Editing an antibody Fv against an aphid MADF domain-containing protein

The target is a MADF domain-containing protein from Aphidinae, whose residues are written without a prefix: MASKLVFSPSEDEILIQEVQANSILYDLADANYKNIIMKDSIWTEISLKIGKSVDDTKKRWKNIRDSYSKNKRKPGTGSAATKKKWNFAPHLGFLDRVEYE

The starting Fv, with heavy (H:) and light (L:) chains each numbered sequentially, is: VH: EVQLVESGGGLVQPGGSLRLSCAASGFTISDYWMHWVRQATGKGLEWVSGISIIGSTYYPDSVKGRFTISRENAKNSLYLQMNSLRAGDTAVYYCARFRVSSSGSIVGTDVWGQGTTVTVSS VL: DIQMTQSPSTLSASVGDRVTITCRASQSVSDFLAWYQQKPGKAPKLLIYKASSLQSGVPSRFSGSGSGTEFTLTISSLQPDDFATYYCKQDGLYQTFGQGTKVEIK

Modelled complex:
């Protein structure tokens, strides 16, 4: 009944690497962050590399990012401990430098 | 109304170079992925190059390093520079538009030119 | 490199026949699969995209199905205008065509 995203570990790895390579997708300071046409073109290229729809690719990224954010919610313990809780944490450190208040 | 017109085909010796052009009308080429597809006489279709909306370029191994796709947005034109040509490059070359809908669905290659013929022969 | 294999290579049929052409991918291409019709001396024409979606202006006797590695183009009742060569193409980043299926008059 519920929609399921089926991404293999290699598909997730490609997705993370491609998002990291394209700061426009996550970095509010990127000069083109609000350029919807450019972002959609990049999402299309990523989706074609993985062999998934653009919608599923975006949804999977949201799931990965949200899971990373959950691992960082632990109170006052230190950033290194928060980053190492699950399989993708070593690959997602680039997000720490842009998630800034 | 939407149209692609190829030009620049001809006879060339092995090892030579040739530049194909494709003029688009009725749409803006920078809003789409654009492709080159070739077909040797009596043979099937072969995709040989693509350029994305943001300018990323893609090639199969058979032409990588020898062919270069480019576009000139001011002239609404697509190009294929072909170097180090071989007899196996003899074909009709089609310019084609690869469409992705606004919702992100892949539509495929929905507009084709009529082709220009390249013959590589001594 | 994703290989696309069509069968049959040649098909003889009569007007009114139901025609089925299959296309097999060497690895999953999801639903990134299109079908094209080509007549001698002409450019290809898009028939089906995203495995099963009918392109605007294409008669409803054409239909597509499948996902992953196996795909089918069906012509429910062959018409004189349908004698042509048909190609599948996977629409990934590095695109590949099947070898083609020629539909000939019986």
């Amino acid at each position: 009944m519920a929609s399921k995203l089926v991404f293999s570990p290699s598909e997730d790895e490609i997705l993370i690497q491609e998002v990291q390579a394209n700061s426009i997708l996550y970095d509010l300071a990127d000069a083109n962050y609000k350029n919807i046409i450019m972002k959609d073109s990049i999402w299309t290229e990523i989706s074609l590399k993985i062999g998934k729809s653009v919608d599923d690719t975006k949804k999977r990224w949201k799931n990965i990012r949200d899971s990373y954010s959950k691992n960082k919610r632990k109170p006052g313990t230190g950033s290194a401990a928060t980053k190492k809780k699950w399989n993708f944490a070593p690959h997602l450190g680039f997000l720490d430098r842009v998630e800034y208040e | 109304e939407v149209q692609l017109v190829e030009s620049g085909g001809g006879l060339v010796q092995p090892g030579g170079s040739l530049r194909l052009s494709c003029a688009a009308s009725g749409f803006t080429i920078s809003d789409y992925w654009m492709h080159w597809v070739r077909q040797a006489t009596g043979k099937g279709l072969e995709w040989v190059s693509g350029i994305s909306i943001i300018g990323s370029t893609y090639y199969p191994d058979s032409v990588k390093g020898r062919f270069t796709i480019s576009r000139e947005n001011a002239k609404n034109s697509l190009y294929l520079q072909m170097n180090s040509l071989r007899a196996g490059d003899t074909a009709v070359y089609y310019c084609a538009r690869f469409r992705v809908s606004s919702s992100g669905s892949i539509v495929g290659t929905d507009v084709w030119g009529q082709g220009t013929t390249v013959t590589v022969s001594s | 490199d994703i290989q696309m294999t069509q069968s049959p290579s040649t098909l003889s049929a009569s007007v009114g026949d139901r025609v089925t052409i299959t296309c097999r991918a060497s690895q999953s291409v999801s639903d990134f699969l299109a079908w094209y019709q080509q007549k001698p001396g002409k450019a290809p024409k898009l028939l089906i995209y995203k495995a099963s979606s009918l392109q605007s202006g294409v008669p409803s006797r054409f239909s597509g199905s499948g996902s992953g590695t196996e795909f089918t183009l069906t012509i429910s009742s062959l018409q004189p205008d349908d004698f042509a060569t048909y190609y599948c193409k996977q629409d990934g980043l590095y695109q590949t065509f099947g070898q083609g299926t020629k539909v000939e008059i019986k």

All structures and outcomes here are computed predictions, not measurements.

Trial 1. The edits are H:I29→F in CDR-H1 and H:I106→V in CDR-H3. H:I29 has no persistent contact with the target, while H:I106 rests against L48 on a target helix. With these edits, the binder is predicted to grip the target about the same, so the starting design remains the incumbent, the best design so far. H:F29 makes no lasting contact either, the shorter H:V106 only grazes L48, and H:W33 gains a hydrogen bond to S41. A small loss of packing and a small polar gain may cancel.

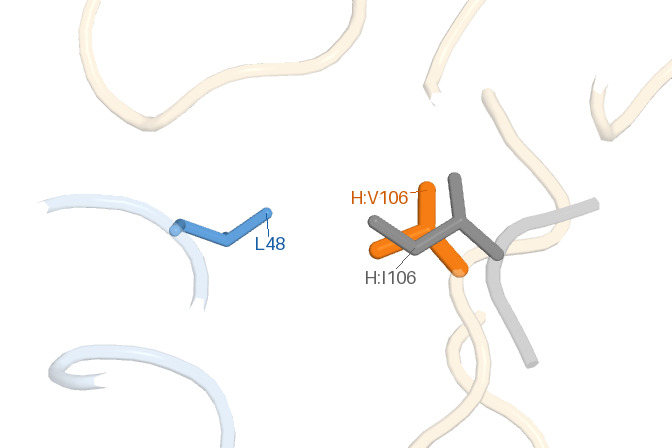
H:I106→V beside target L48, with the old side chain in gray, the new one in orange and the target in blue. Here and below, any dashes link polar atoms that lie close in one sampled model; the text goes by what most predictions agree on, which may be fewer bonds.

Trial 2. H:I53→V in CDR-H2 is paired with H:S103→H in CDR-H3. H:I53 lies against S41, and H:S103 brushes D55. The computed binding call for the pair is a gain, and both edits are carried forward. H:V53 meets M38 as well as S41, while H:H103 lightly touches D40, V54 and D55. Elsewhere, H:D31 picks up I37 and H:I106 picks up T44, although H:W33 loses its packing with L48 and L:F32 with G51. The smaller valine may let CDR-H2 settle against the helix, but either edit could be responsible.

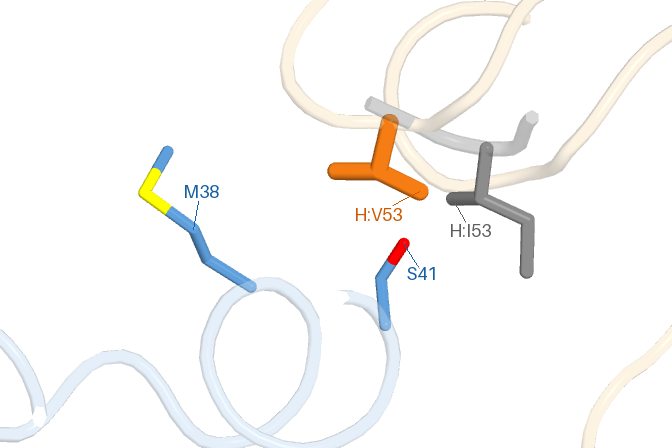
H:I53→V with target M38 and S41.

Trial 3. The light chain receives L:S30→N in CDR-L1 and L:G92→L in CDR-L3. L:S30 has no regular partner on the target, and L:G92 just reaches L48. In the computational screen, these edits are predicted to strengthen binding, and both join the incumbent. L:N30 hydrogen-bonds to the backbone of G51, in the loop after the helix, and L:L92 skims L48 and G51. H:W33 regains L48, L:F32 regains G51, and H:Y58 packs against E45, while the recently gained contacts with I37 and T44 lapse. Asparagine reaches farther than serine and its amide suits exposed backbone, which may help, though the leucine's share cannot be separated.

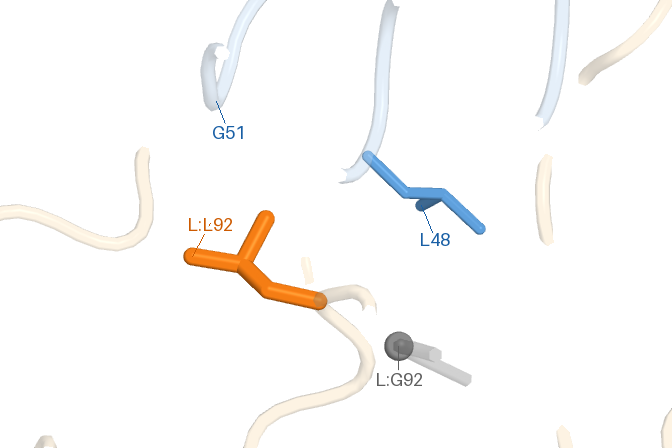
L:G92→L with target L48 and G51.

Trial 4. The edits are L:N30→Y and, in CDR-L3, L:L93→S. L:N30 bonds to the G51 backbone, while L:L93 nestles against L48 and K49 and shares a backbone hydrogen bond with L48. With these edits, the modelled binder appears to bind far less tightly, and the incumbent stands. The variant has no reliable placement on the target, so its contacts cannot be read. Plausibly serine gives up a hydrophobic surface while tyrosine is too bulky to stand in for the amide.

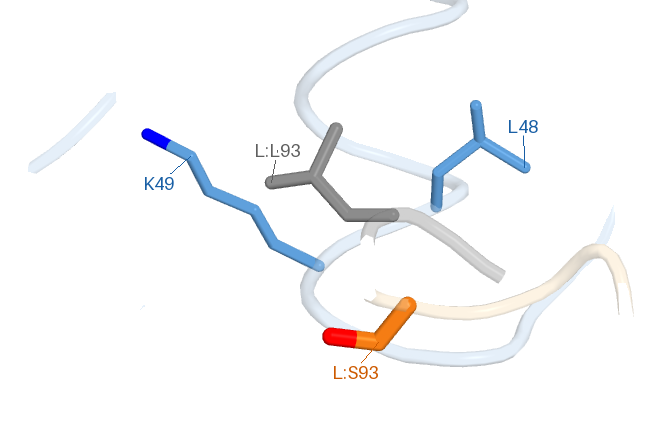
L:L93→S with target L48 and K49, the variant overlaid on the incumbent's pose.

Trial 5. H:W33→N in CDR-H1 comes with L:L93→D. The tryptophan covers E45 and L48, and the leucine contacts L48 and K49. If the binder undergoes these edits, its complex with the target is expected to form far less readily, so neither is kept. No dependable binding arrangement emerges. Both edits put small polar groups where hydrophobic side chains met L48, a likely cost that any attraction between aspartate and K49 seems unable to repay.

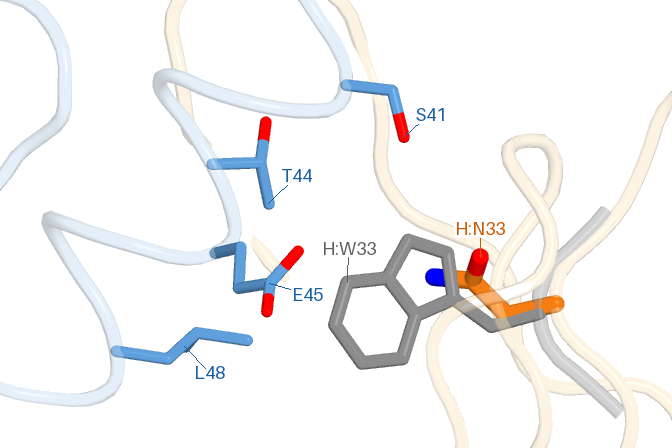
H:W33→N with target S41, T44, E45 and L48, the variant overlaid on the incumbent's pose.

Trial 6. The same positions take H:W33→R and L:L93→P, replacing the ring against E45 and L48 and the leucine against L48 and K49. With these edits, the binder is predicted to grip the target far worse, and the incumbent is unchanged. Again the pose is too uncertain to interpret. Arginine could in principle pair with E45, but it lacks tryptophan's broad nonpolar face. Proline restricts the backbone and has no amide hydrogen, so it may distort CDR-L3 where that loop meets L48.

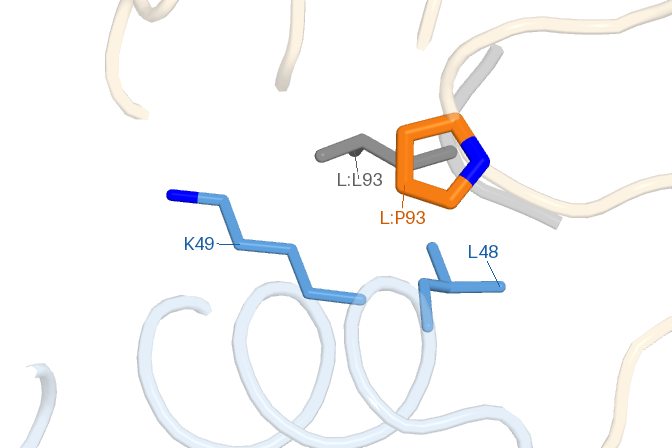
L:L93→P with target L48 and K49.

Trial 7. Adjacent residues change through L:L92→F and L:L93→Y. L:L92 only brushes L48 and G51, whereas L:L93 sits closely against L48 and K49. The computed binding call is a large loss, and both leucines stay. No trustworthy pose is available to show why. Two neighbouring aromatic rings may crowd this end of the helix, which would mean that shape matters here as well as hydrophobicity.

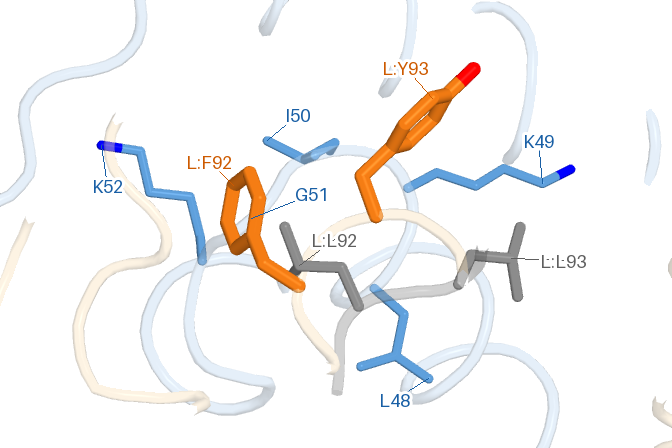
L:L92→F and L:L93→Y with target L48 through K52, the variant overlaid on the incumbent's pose.

Trial 8. The edits are H:W33→V and H:H103→F. H:W33 lies across E45 and L48, and H:H103 grazes V54. In the computational screen, the pair is predicted to weaken binding and is set aside. Neither new residue keeps a consistent contact with the target, although H:S52 now packs against E45. Valine is probably too short to span the surface that tryptophan covers, but H:F103 may also contribute to the loss.

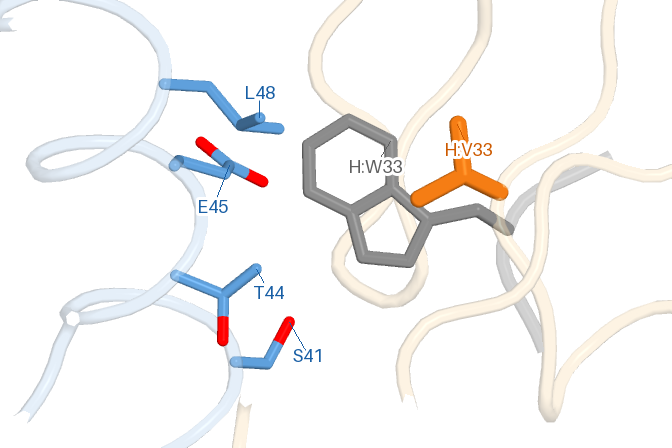
H:W33→V with target S41, T44, E45 and L48.

Trial 9. The single edit H:G104→M adds a side chain in CDR-H3, where glycine lightly touches T44 and V54. With this edit, the modelled binder appears to bind about as tightly, and the incumbent keeps its glycine. Methionine lies against D40, T44 and V54, and H:S52 gains packing with E45. The added contacts bring no evident benefit, perhaps because ordering a long, flexible side chain costs about as much as its packing returns.

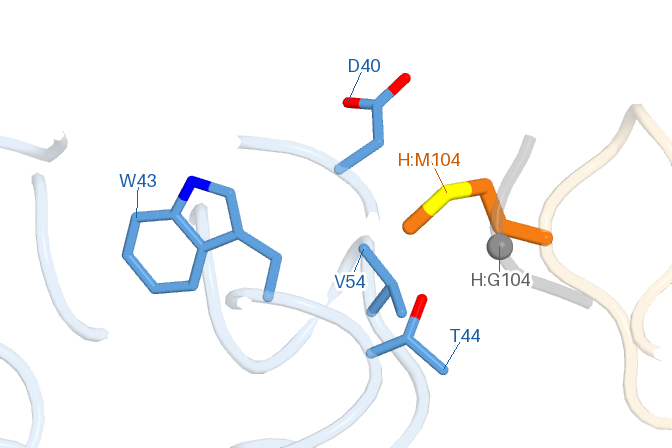
H:G104→M with target D40, W43, T44 and V54.

Trial 10. The edit is H:S56→K in CDR-H2, where serine hydrogen-bonds to E45. If the binder undergoes this edit, its complex with the target is expected to form more readily, and the variant becomes the incumbent. H:K56 forms a salt bridge with E45. Farther away, H:F98 comes against L48, and L:N30 adds hydrogen bonds to E11 and the I50 backbone. Because the edit is made alone, the gain belongs to it. The likely reason is a positive charge facing the helix's glutamate, possibly helped by the distant adjustments.

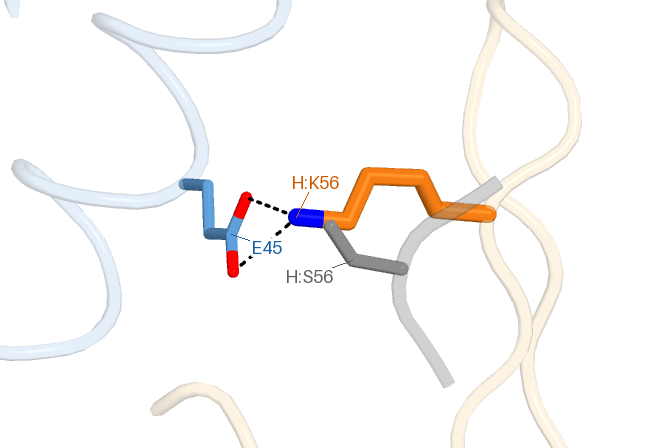
H:S56→K with target E45.

Trial 11. CDR-H3 receives H:H103→R and H:S105→H. H:H103 skims V54 and D55, and H:S105 skims S53. With these edits, the binder is predicted to grip the target about the same, so neither is adopted. H:R103 only just reaches D55, forming no salt bridge, and H:H105 keeps a slight touch on S53. These positions seem to lie at the rim of the interface, where merely bringing opposite charges near each other may achieve little.

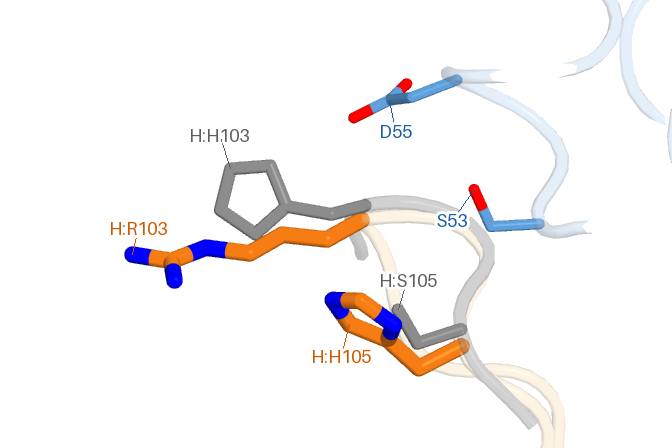
H:H103→R and H:S105→H with target S53 and D55.

Trial 12. H:Y58→F in CDR-H2 accompanies L:D91→N in CDR-L3. H:Y58 both packs against E45 and hydrogen-bonds to it, while L:D91 brushes L48. The computed binding call is a gain, and both edits enter the incumbent. H:F58 keeps the packing without the hydrogen bond, and L:N91 still only brushes L48, so the contacts do not explain the result. The hydroxyl may be dispensable once H:K56 pairs with E45, or a neutral amide may be easier than a carboxylate to place near L48.

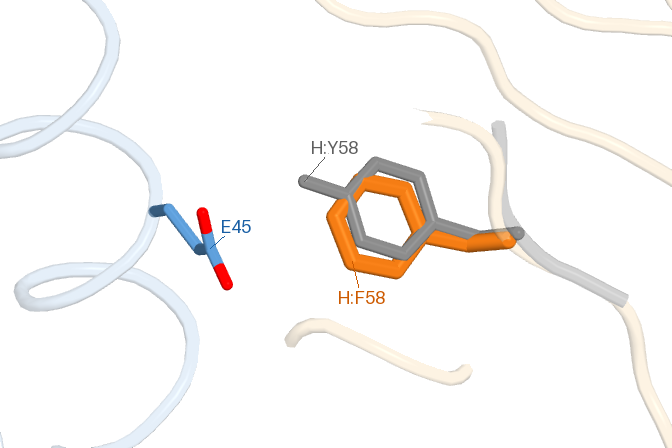
H:Y58→F with target E45.

Trial 13. The edits are H:G104→Y and, in CDR-L1, L:F32→W. In the incumbent, H:G104 now shares a backbone hydrogen bond with V54, and L:F32 rests on S47, L48, G51 and K52. With these edits, the modelled binder appears to bind far less tightly, and both are dropped. L:W32 touches the same residues, but H:Y104 loses the backbone bond and only grazes S53. H:I54 loses I42, while H:V100 gains T44. The extra bulk may unsettle the fit, though this trial alone cannot apportion the loss.

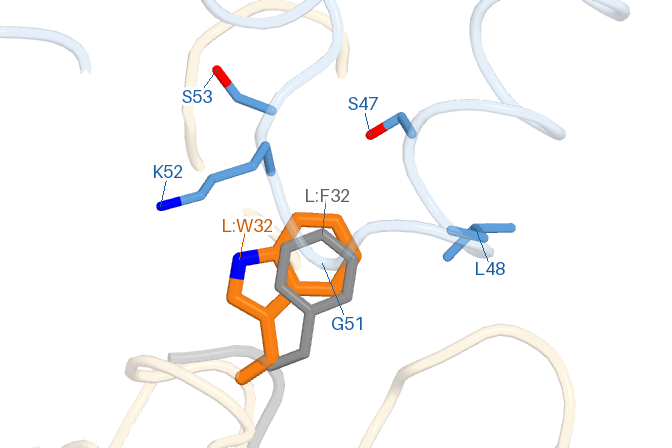
L:F32→W with target S47, L48, G51, K52 and S53.

Trial 14. H:G104→Y is made alone, replacing the glycine whose backbone bonds to V54. If the binder undergoes this edit, its complex with the target is expected to form less readily, and glycine stays. Tyrosine packs against V54 without the backbone bond, and L:N30 loses its bond to E11. Glycine may allow a close backbone approach that tyrosine hinders. Methionine is tolerated in trial 9, but that incumbent has no such bond to lose. The steeper fall in trial 13 suggests that L:F32→W adds a cost, at least alongside H:Y104.

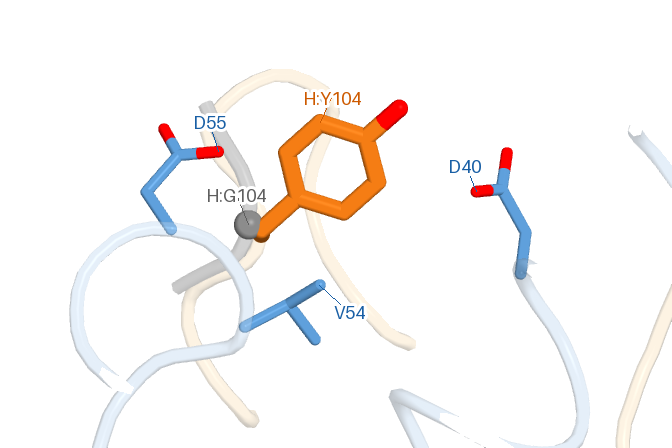
H:G104→Y with target D40, V54 and D55.

Trial 15. H:S52→P in CDR-H2 is combined with L:L92→I. The old contacts are light, H:S52 with S41 and L:L92 with L48, I50 and G51. With these edits, the binder is predicted to grip the target far worse, and the incumbent holds. H:P52 still grazes S41, and L:I92 grazes L48 and G51. The larger changes lie elsewhere: H:K56 loses its packing and salt bridge with E45, and L:N30 its bond to E11. Proline may reshape the loop that presents the lysine, although the branching of isoleucine could also matter.

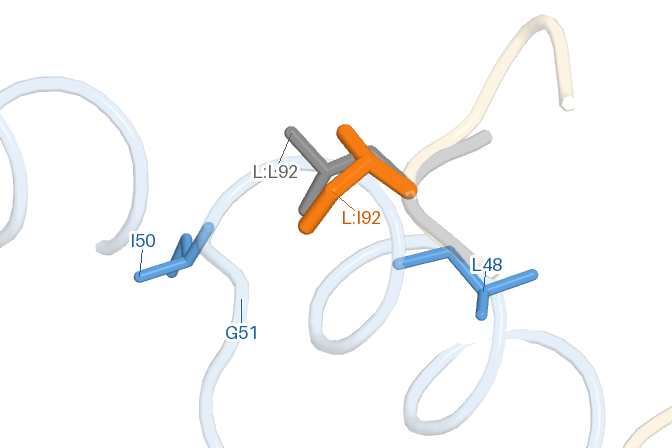
L:L92→I with target L48, I50 and G51.

Trial 16. H:G104→Y is paired with L:N30→S. The glycine bonds to the V54 backbone, and the asparagine to E11 and the backbone of I50 and G51. The computed binding call is a loss, and neither edit is kept. H:Y104 packs against D40 and V54 and hydrogen-bonds to D40, but again lacks the backbone bond. L:S30 retains only the bond to G51. Since the tyrosine alone also gives a predicted loss, any separate cost of the shorter serine is uncertain.

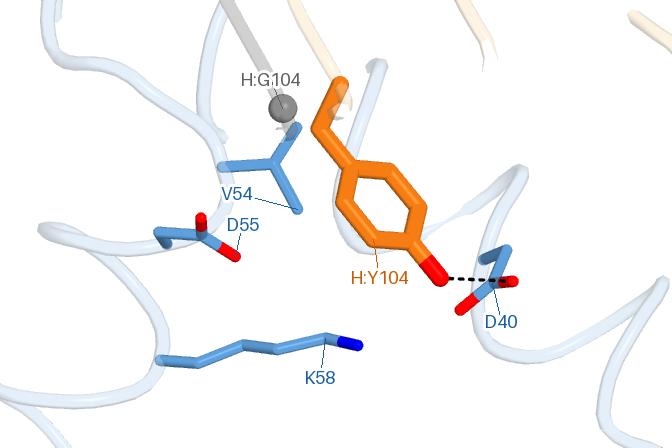
H:G104→Y with target D40, V54, D55 and K58.

Trial 17. The edits are H:I106→K and L:L93→A. Both old side chains press against L48, and L:L93 also contacts K49 and bonds to the L48 backbone. In the computational screen, the pair is predicted to weaken binding greatly, and the incumbent remains. The binder shifts on the target, leaving H:K106 without a stable contact. L:A93 keeps its backbone bond and packing with L48 but loses K49. H:V100 moves against L48, while H:I54 loses I42 and H:G104 loses its bond to V54. Thinning the hydrophobic cover around L48 and adding a charge there probably unseats the binder.

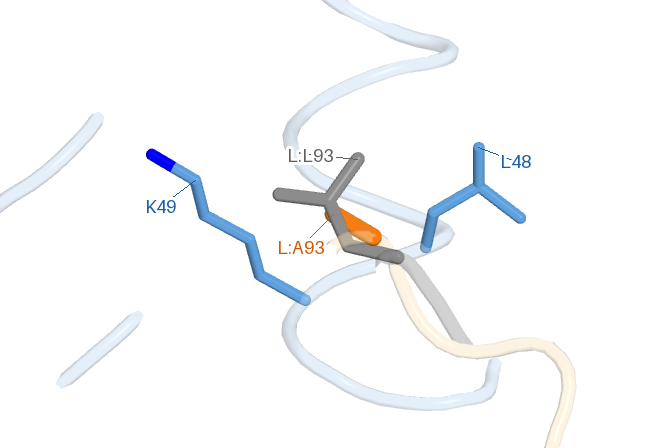
L:L93→A with target L48 and K49.

Trial 18. H:S52→L comes with H:S105→Q. The serines lightly touch S41 and S53, respectively. With these edits, the modelled binder appears to bind far less tightly, and both serines are retained. H:Q105 still just touches S53, but H:L52 presses against E45. H:W33 loses its packing with T44 and E45, and H:K56 ends up near the like charge of K49. Leucine seems to crowd its neighbours out of position, although the two edits are not tested separately.

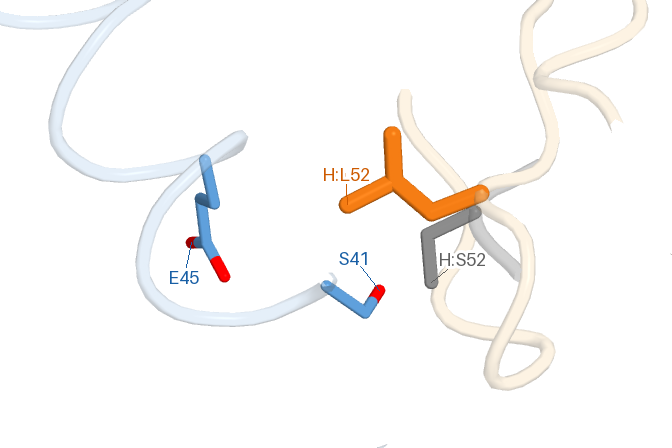
H:S52→L with target S41 and E45.

The best design overall is the incumbent from trial 12, which is predicted to bind far better than the starting Fv. It carries H:I53→V, H:S56→K, H:Y58→F, H:S103→H, L:S30→N, L:D91→N and L:G92→L.

Its sequence is: VH: EVQLVESGGGLVQPGGSLRLSCAASGFTISDYWMHWVRQATGKGLEWVSGISVIGKTFYPDSVKGRFTISRENAKNSLYLQMNSLRAGDTAVYYCARFRVSSHGSIVGTDVWGQGTTVTVSS VL: DIQMTQSPSTLSASVGDRVTITCRASQSVNDFLAWYQQKPGKAPKLLIYKASSLQSGVPSRFSGSGSGTEFTLTISSLQPDDFATYYCKQNLLYQTFGQGTKVEIK

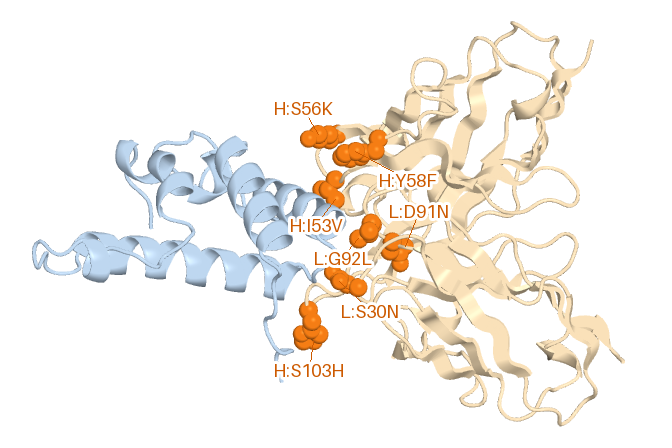
The whole final complex, with the target in pale blue, the binder in pale orange and the side chains that differ from the start as orange spheres.

Against this target, the predictions favor a binder that surrounds L48 with hydrophobic side chains, supplied here by H:W33, H:F98, H:I106, L:F32 and L:L93. Every trial that replaces H:W33 or L:L93 fares worse, though always with a second edit present. Along the same helix, they favor a positive H:K56 opposite E45, with the aromatic rings of H:W33 and H:F58 alongside and the aliphatic H:I54 against M38, S41 and I42. Around the end of the helix, the favored design reaches the target's backbone through the amide of L:N30 and the main chain of L:L93 and H:G104.

The predictions argue for keeping a small serine at H:52 and avoiding tyrosine at H:104. They also caution against charged or much smaller replacements for the side chains covering L48, and against larger rings at L:32, L:92 and L:93, although that evidence comes from paired edits. At the CDR-H3 rim, extra contact alone brings no predicted gain.